Minibinder design against a Neptunomonas concharum redoxin

The target is a redoxin family protein from Neptunomonas concharum, possibly a single domain of it.

Target sequence: MKHIGVAILSRKKRWLIELFIMALLFWAVTAWQQRDLIKPSQVVPSFTLEQLATHTPTPIHMTGQRTLIYFFAPWCSICKLSMNNLNHIDTTNLRVVAVALDYQDEASVAAFVADQEIHVPVLLGTSEVAAAFRINVFPTYYVLDEKGSVDSRSVGYSSEIGMKLRTGW

Starting binder, 69 residues: HEEEEKEKRRKIKLLLLELLEIINRAVHKVYVIQLMMVSGPKYKEKLEKIYNEIQKIYIERKREIEKID

The site runs along a largely hydrophobic target helix, from R14 to Q33, and takes in I8 and L9 before it, W75 to I78, and the loop from I135 to P139. The structures are computed, and every gain, loss or lack of change described here is likewise an estimate, with nothing measured. Each design is made from and compared with the incumbent, the best design so far, which is initially the starting binder.

Design 1. The binder swaps are E to I at position 18 and I to L at position 33. Binder E18 forms a salt bridge with target R14 and hydrogen-bonds to the backbone of target I8 and L9; binder I33 rests on target F26. The pair is predicted to be tolerated, with no real change, so the incumbent stays. I18 packs against target R14, while L33 only grazes target M22. Nonpolar contact may compensate for the lost polar bonds.

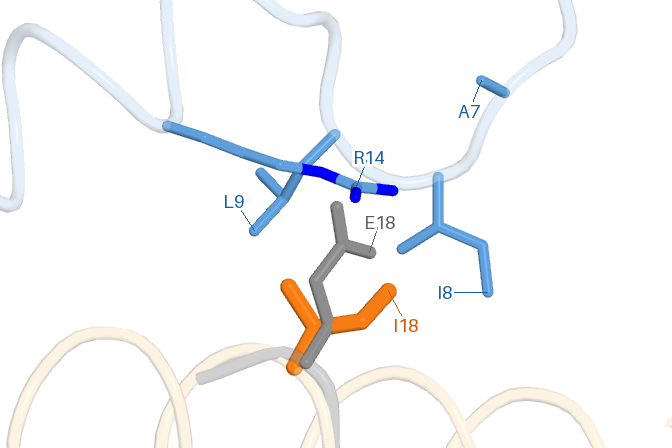
E to I at position 18 beside target I8, L9 and R14, with the old side chain gray, the new one orange and target residues blue. Each close-up shows one of several predicted models, with close polar atoms joined by dashes; some don't hold up in repeat predictions, and the text doesn't count them.

Design 2. Salt-bridged binder position 18 goes from E to K, and position 26, which touches target I21, from A to L. The design is predicted to bind far worse and cannot be placed reliably on the target. Lysine may be repelled by target R14, though the leucine could also contribute.

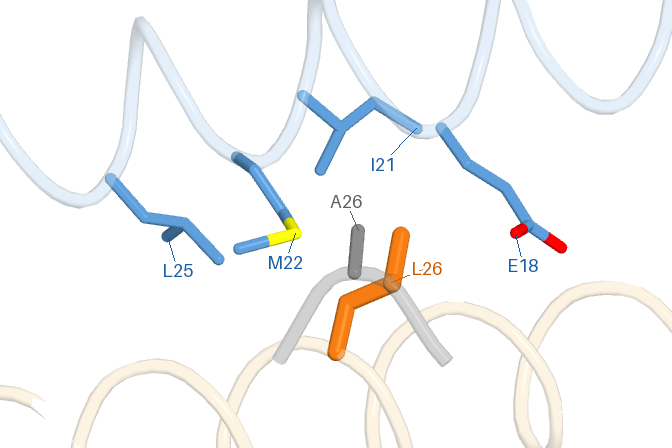
A to L at position 26, with target E18, I21, M22 and L25.

Design 3. The swaps are K to Q at position 11 and R to L at position 25. Binder K11 brushes target I8, and binder R25 pairs with target E18 while lying near the like-charged target R14. Predicted binding is essentially unchanged. Q11 stays marginal and L25 leans on target E18. Losing an attraction and a repulsion together may even out.

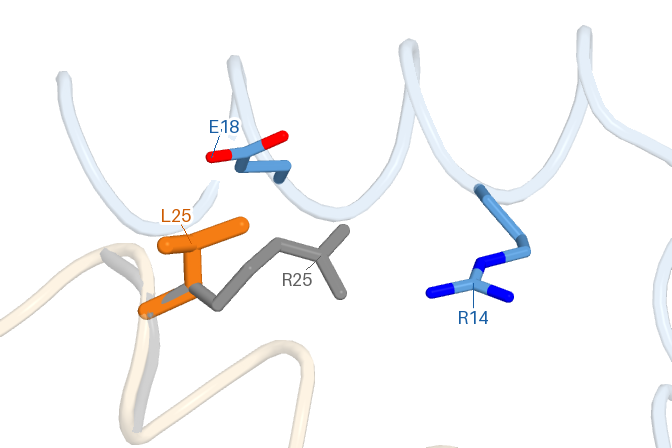
R to L at position 25, with target R14 and E18.

Design 4. This design combines L to E at position 14, E to K at position 18 and I to R at position 50. The original residues contact target I8, R14 and W32, respectively. Together the swaps are predicted to be highly damaging, and no dependable binding mode emerges. Lysine at 18, shared with design 2, is again suspect, although two hydrophobic residues are also replaced.

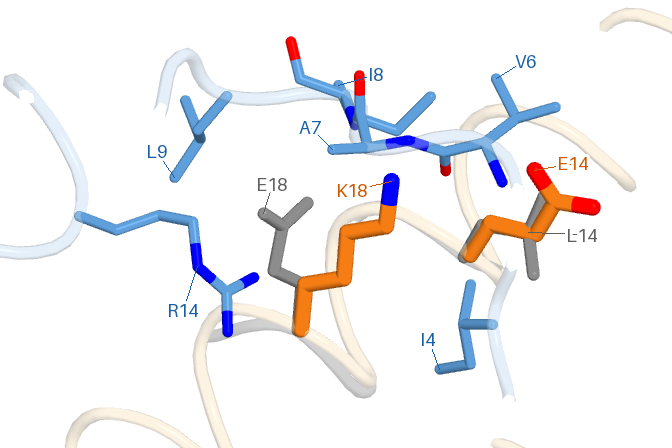
L to E at position 14 and E to K at position 18, laid onto the incumbent's pose near target I8, L9 and R14.

Design 5. The binder takes K to Q at position 29 and Q to R at position 34. Its K29 bridges to target E18 and lies against target M22; its Q34 touches target V29 and hydrogen-bonds to target Q33. The result is predicted to bind far worse. Q29 keeps only the M22 contact, while R34 adds hydrogen bonds to target T30 and the F26 backbone. The missing salt bridge, or the cost of partly burying arginine, may outweigh those additions.

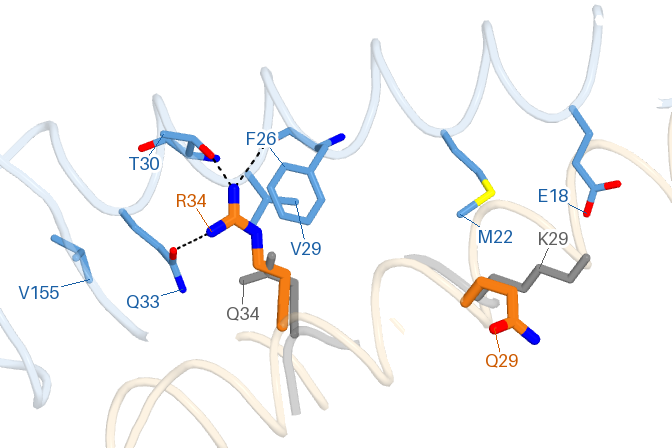
K to Q at position 29 and Q to R at position 34, with target E18, M22, F26, T30 and Q33.

Design 6. Binder position 18, facing target R14, changes from E to V, and position 33, on target F26, from I to M. Both together are predicted to be tolerated, without gain. V18 packs on target R14 and M33 retains the F26 contact. As in design 1, a compact hydrophobic residue appears able to stand in for the glutamate.

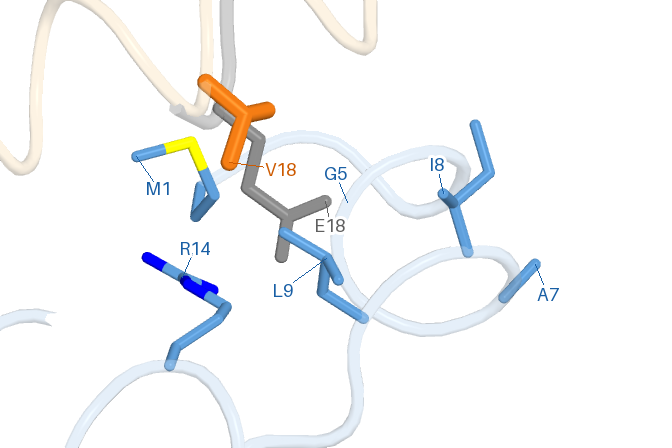
E to V at position 18, with target I8, L9 and R14.

Design 7. The swaps are L to D at position 14, which contacts target I8, and M to L at position 36, which skims target I78. The predicted effect is neutral. The new residues keep the same partners, and binder S39 gains contact with target C76. Position 14 is probably exposed enough to accept a charge.

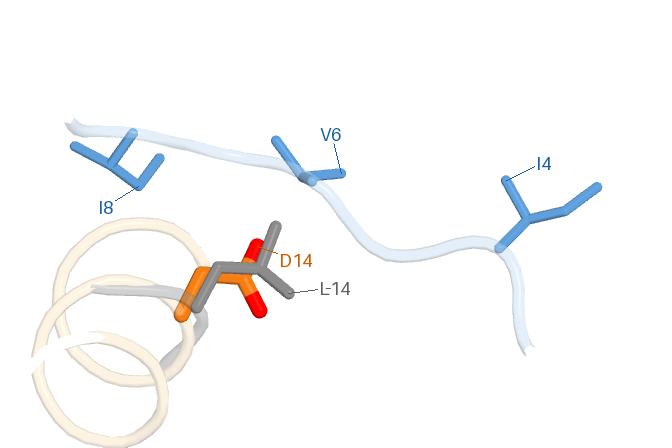
L to D at position 14, with target I4, V6 and I8.

Design 8. Here the swaps are R to N at position 25 and K to Q at position 46. Binder R25 pairs with target E18; binder K46 rests on target W32, close to target R35. The design is predicted to bind about as well as the incumbent. N25 hardly reaches target E18, and Q46 stays on W32. Neither positive charge seems essential.

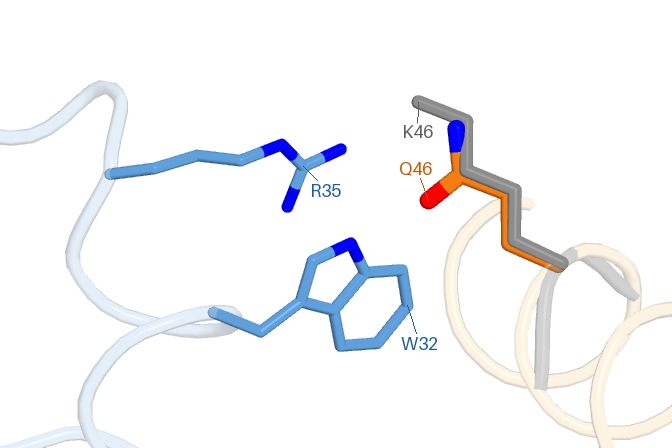
K to Q at position 46, with target W32 and R35.

Design 9. The binder receives A to W at position 26, K to N at position 29 and L to W at position 47. Its A26 touches target I21, its K29 bridges to target E18, and its L47 grazes target W32. This combination is predicted to bind worse. W26 reaches target E18, I21 and M22, and W47 lies on target W32 and Q33, but N29 has no lasting contact and binder V30 leaves target M22. The lost salt bridge echoes design 5, though tryptophan's bulk may also disturb the fit.

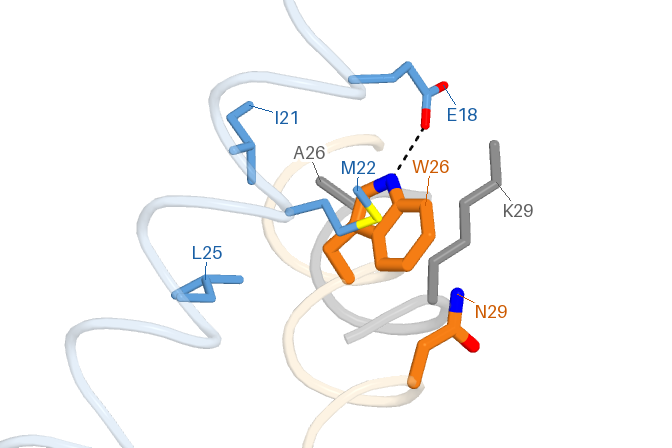
A to W at position 26 and K to N at position 29, with target E18, I21, M22 and L25.

Design 10. The swaps are V to F at position 30 and Q to T at position 34. Binder V30 nestles among target M22, L25 and F26, and binder Q34 hydrogen-bonds to target Q33. The pair is predicted to be severely damaging, leaving the binder's placement uncertain. Phenylalanine may overfill the valine's space, and threonine may be too short to reach Q33.

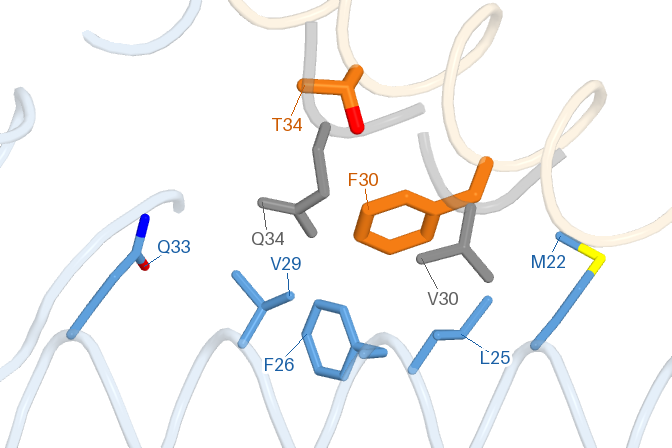
V to F at position 30 and Q to T at position 34, with target M22, L25, F26, V29 and Q33.

Design 11. Binder position 14, on target I8, goes from L to E, and position 46, on target W32, from K to E. Predicted binding holds level. E14 shifts to target V6, while E46 remains on W32. Reversing the charge near target R35 brings no evident benefit, and glutamate at 14 now looks an unlikely sole cause of the loss in design 4.

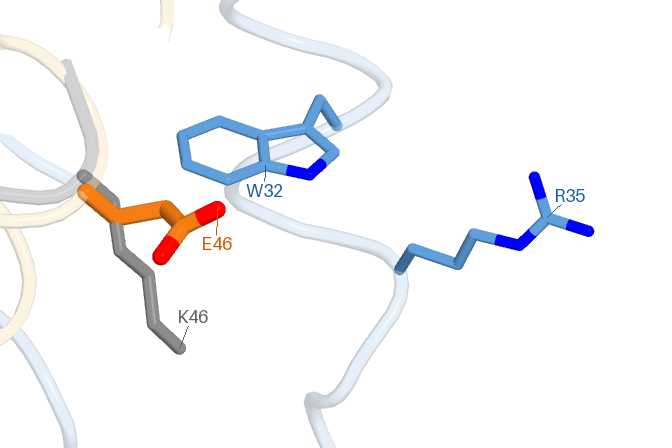
K to E at position 46, with target W32 and R35.

Design 12. The swaps are L to W at position 19 and Y to S at position 43. Binder L19 lightly touches target L9 and I17; binder Y43 packs against target W32, Q33 and V137 and hydrogen-bonds to Q33. The changes are predicted to be tolerated, and the incumbent stands. S43 merely brushes target N136, and backbone bonds to target F138 and Y157 disappear. W19 settles on target I17 and binder M37 on target I78, which may compensate, but the contacts do not fully explain the result.

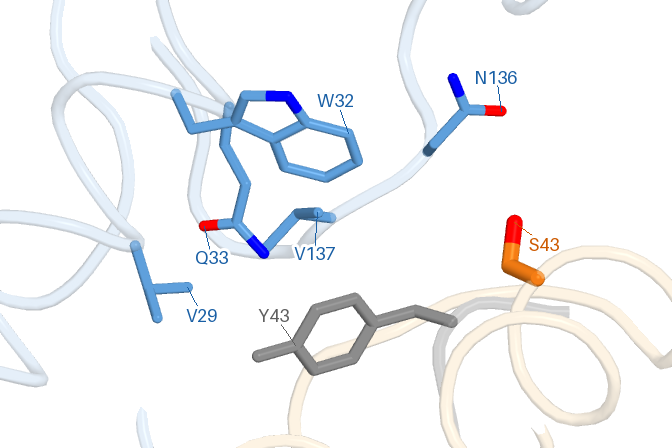
Y to S at position 43, with target W32, Q33, N136 and V137.

Design 13. This design carries E to I at position 18, M to D at position 36 and K to E at position 42. Binder E18 pairs with target R14, M36 skims target I78, and K42 has no persistent partner. It is predicted to bind better and becomes the incumbent, with all three swaps carried forward. I18 packs on target R14, E42 remains free, and D36 hydrogen-bonds to the side chain and backbone of target S77. Binder M37 leaves target Y157 and packs against F26, I78 and V137. Since I18 brought no gain in design 1, anchoring by D36 is a plausible cause, though it is not isolated.

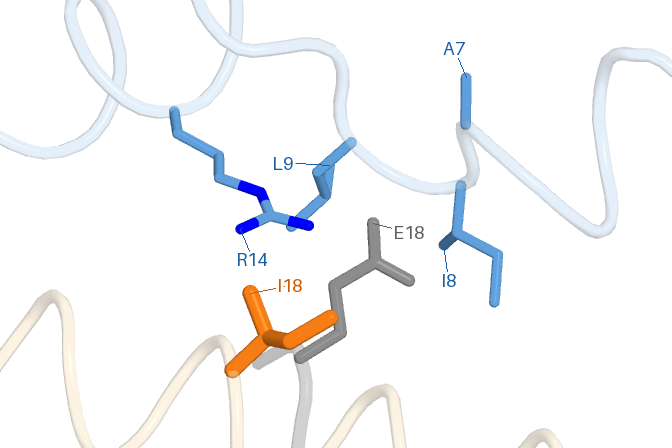
E to I at position 18, with target A7, I8, L9 and R14.

Design 14. The swaps are L to I at position 15, I to W at position 22 and D to N at position 36. In the incumbent, L15 has no stable contact, I22 fits against target R14, I17 and E18, and D36 bonds to target S77. The design is predicted to bind far worse, with no trustworthy docked structure. Tryptophan may crowd the target helix, and neutral asparagine may hold S77 less well.

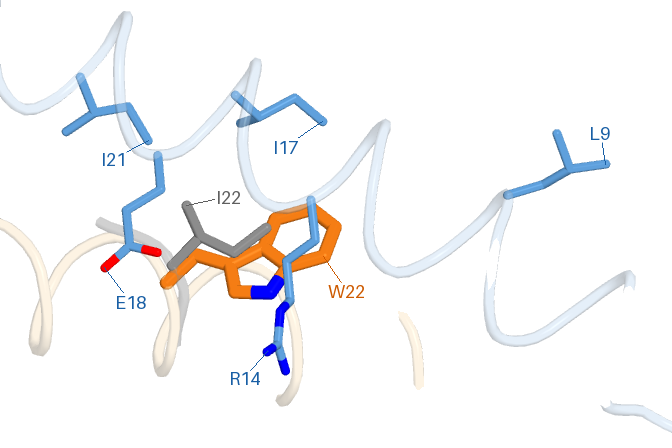
I to W at position 22, with target R14, I17, E18 and I21.

Design 15. Binder position 18, on target R14, changes from I to W, and position 37, among target F26, I78, V137 and F138, from M to L. The prediction is for a large loss of binding, and the binder's position is unresolved. Tryptophan may be too bulky, or branched leucine may not fit where flexible methionine does.

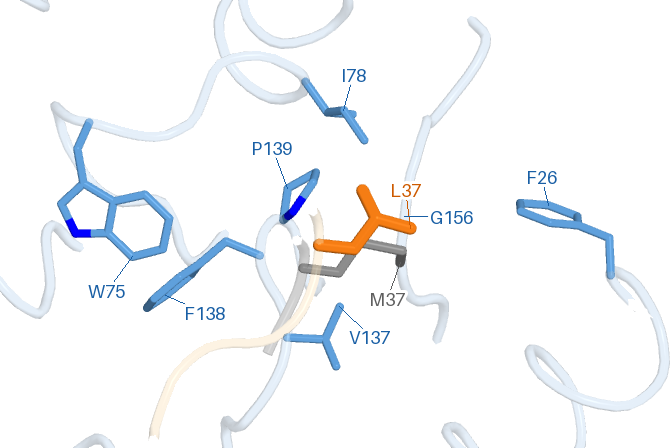
M to L at position 37, with target F26, I78, V137 and F138.

Design 16. The swaps are E to S at position 2, which makes no regular target contact, and V to I at position 38, a binder loop residue on target V137. They are predicted to be advantageous, and both enter the new incumbent. S2 has no steady partner, and I38 only lightly touches target Q33, W75, N136 and V137. However, binder S39 gives up a hydrogen bond to target D102 and, along with binder G40, bonds to the backbone of target N136. Isoleucine may help by repositioning the loop, although an effect of S2 cannot be excluded.

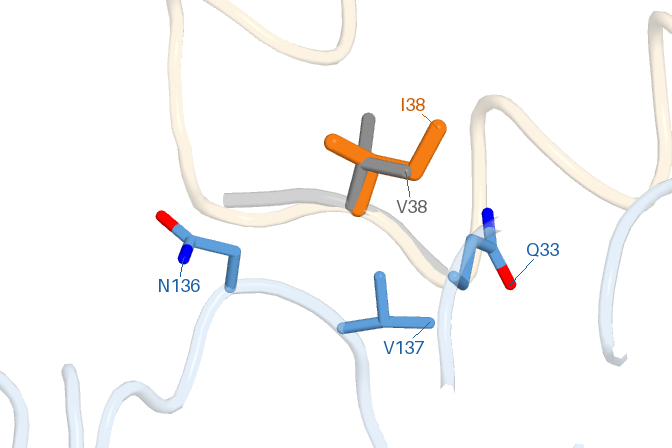
V to I at position 38, with target Q33, N136 and V137.

Design 17. The binder takes L to D at position 14, now without a steady contact, and I to R at position 38, which skirts target V137 and its neighbours. This design is predicted to bind far worse. R38 packs on target V137, but binder S39 and G40 lose their bonds to target N136, and S39 leaves target F138. D14 has no steady contact and was tolerated in design 7, so arginine probably unsettles the loop.

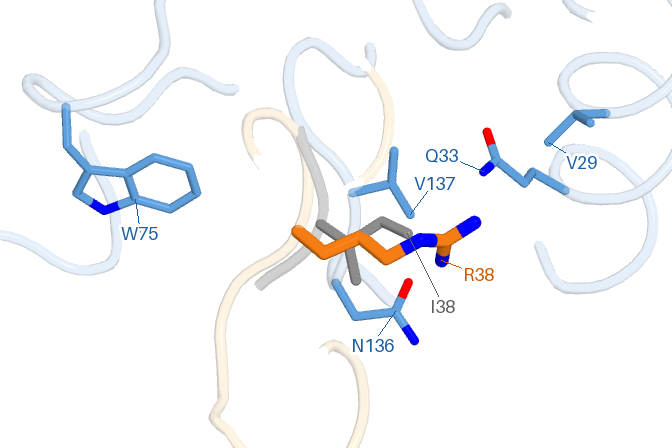
I to R at position 38, with target Q33, W75, N136 and V137.

Design 18. The swaps are L to E at position 15, which now rests on target L9, and M to R at position 37, in the hydrophobic cluster around target F26. The pair is predicted to be damaging. E15 moves to target V6. R37 keeps the backbone bond to target F138 and adds a hydrogen bond to target Q33, but leaves F26; binder V30 also loses target F26, and binder I33 loses target I78. A charge in this cluster probably loosens the packing, though E15 may share the cost.

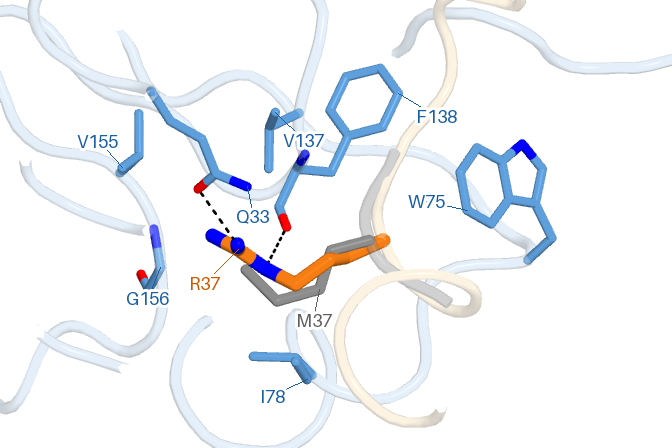
M to R at position 37, with target Q33, I78, V137 and F138.

Design 16 is the best overall, with a confidently modelled interface, and is predicted to bind far better than the starting binder. It carries E to S at position 2, E to I at position 18, M to D at position 36, V to I at position 38 and K to E at position 42.

Final sequence: HSEEEKEKRRKIKLLLLILLEIINRAVHKVYVIQLDMISGPEYKEKLEKIYNEIQKIYIERKREIEKID

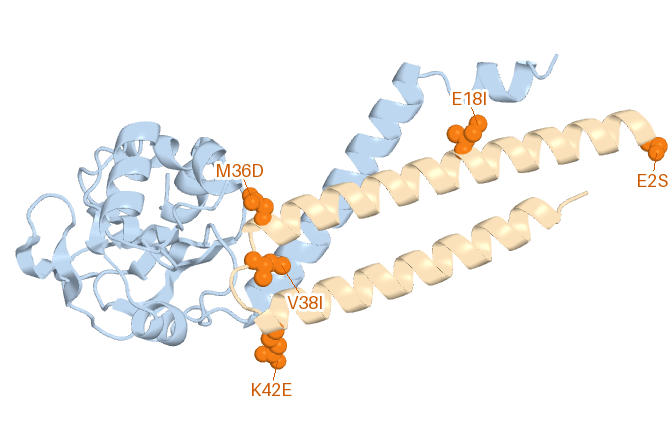
The whole final complex, with the target pale blue, the binder pale orange and side chains that differ from the start as orange spheres.

The predictions favor a binder helix that meets the target helix with modestly sized hydrophobic side chains: I18 and I22 by target R14, A26 on target I21, V30 among target M22, L25 and F26, and M37 between target F26, I78 and V137. They also favor keeping binder K29 opposite target E18 and binder Q34 opposite target Q33, placing aspartate at 36 by target S77, and using isoleucine at 38, with binder S39 and G40 bonded to the target N136 backbone. Binder positions 14, 25 and 46 appear permissive, and even the well-packed Y43 is replaceable in one combination.

The predictions disfavor positive charge at binder positions 18, 34, 37 and 38, large aromatics at 18, 22, 26 and 30, and loss of the lysine at 29. Because the swaps always come in groups, each of these preferences is an inference.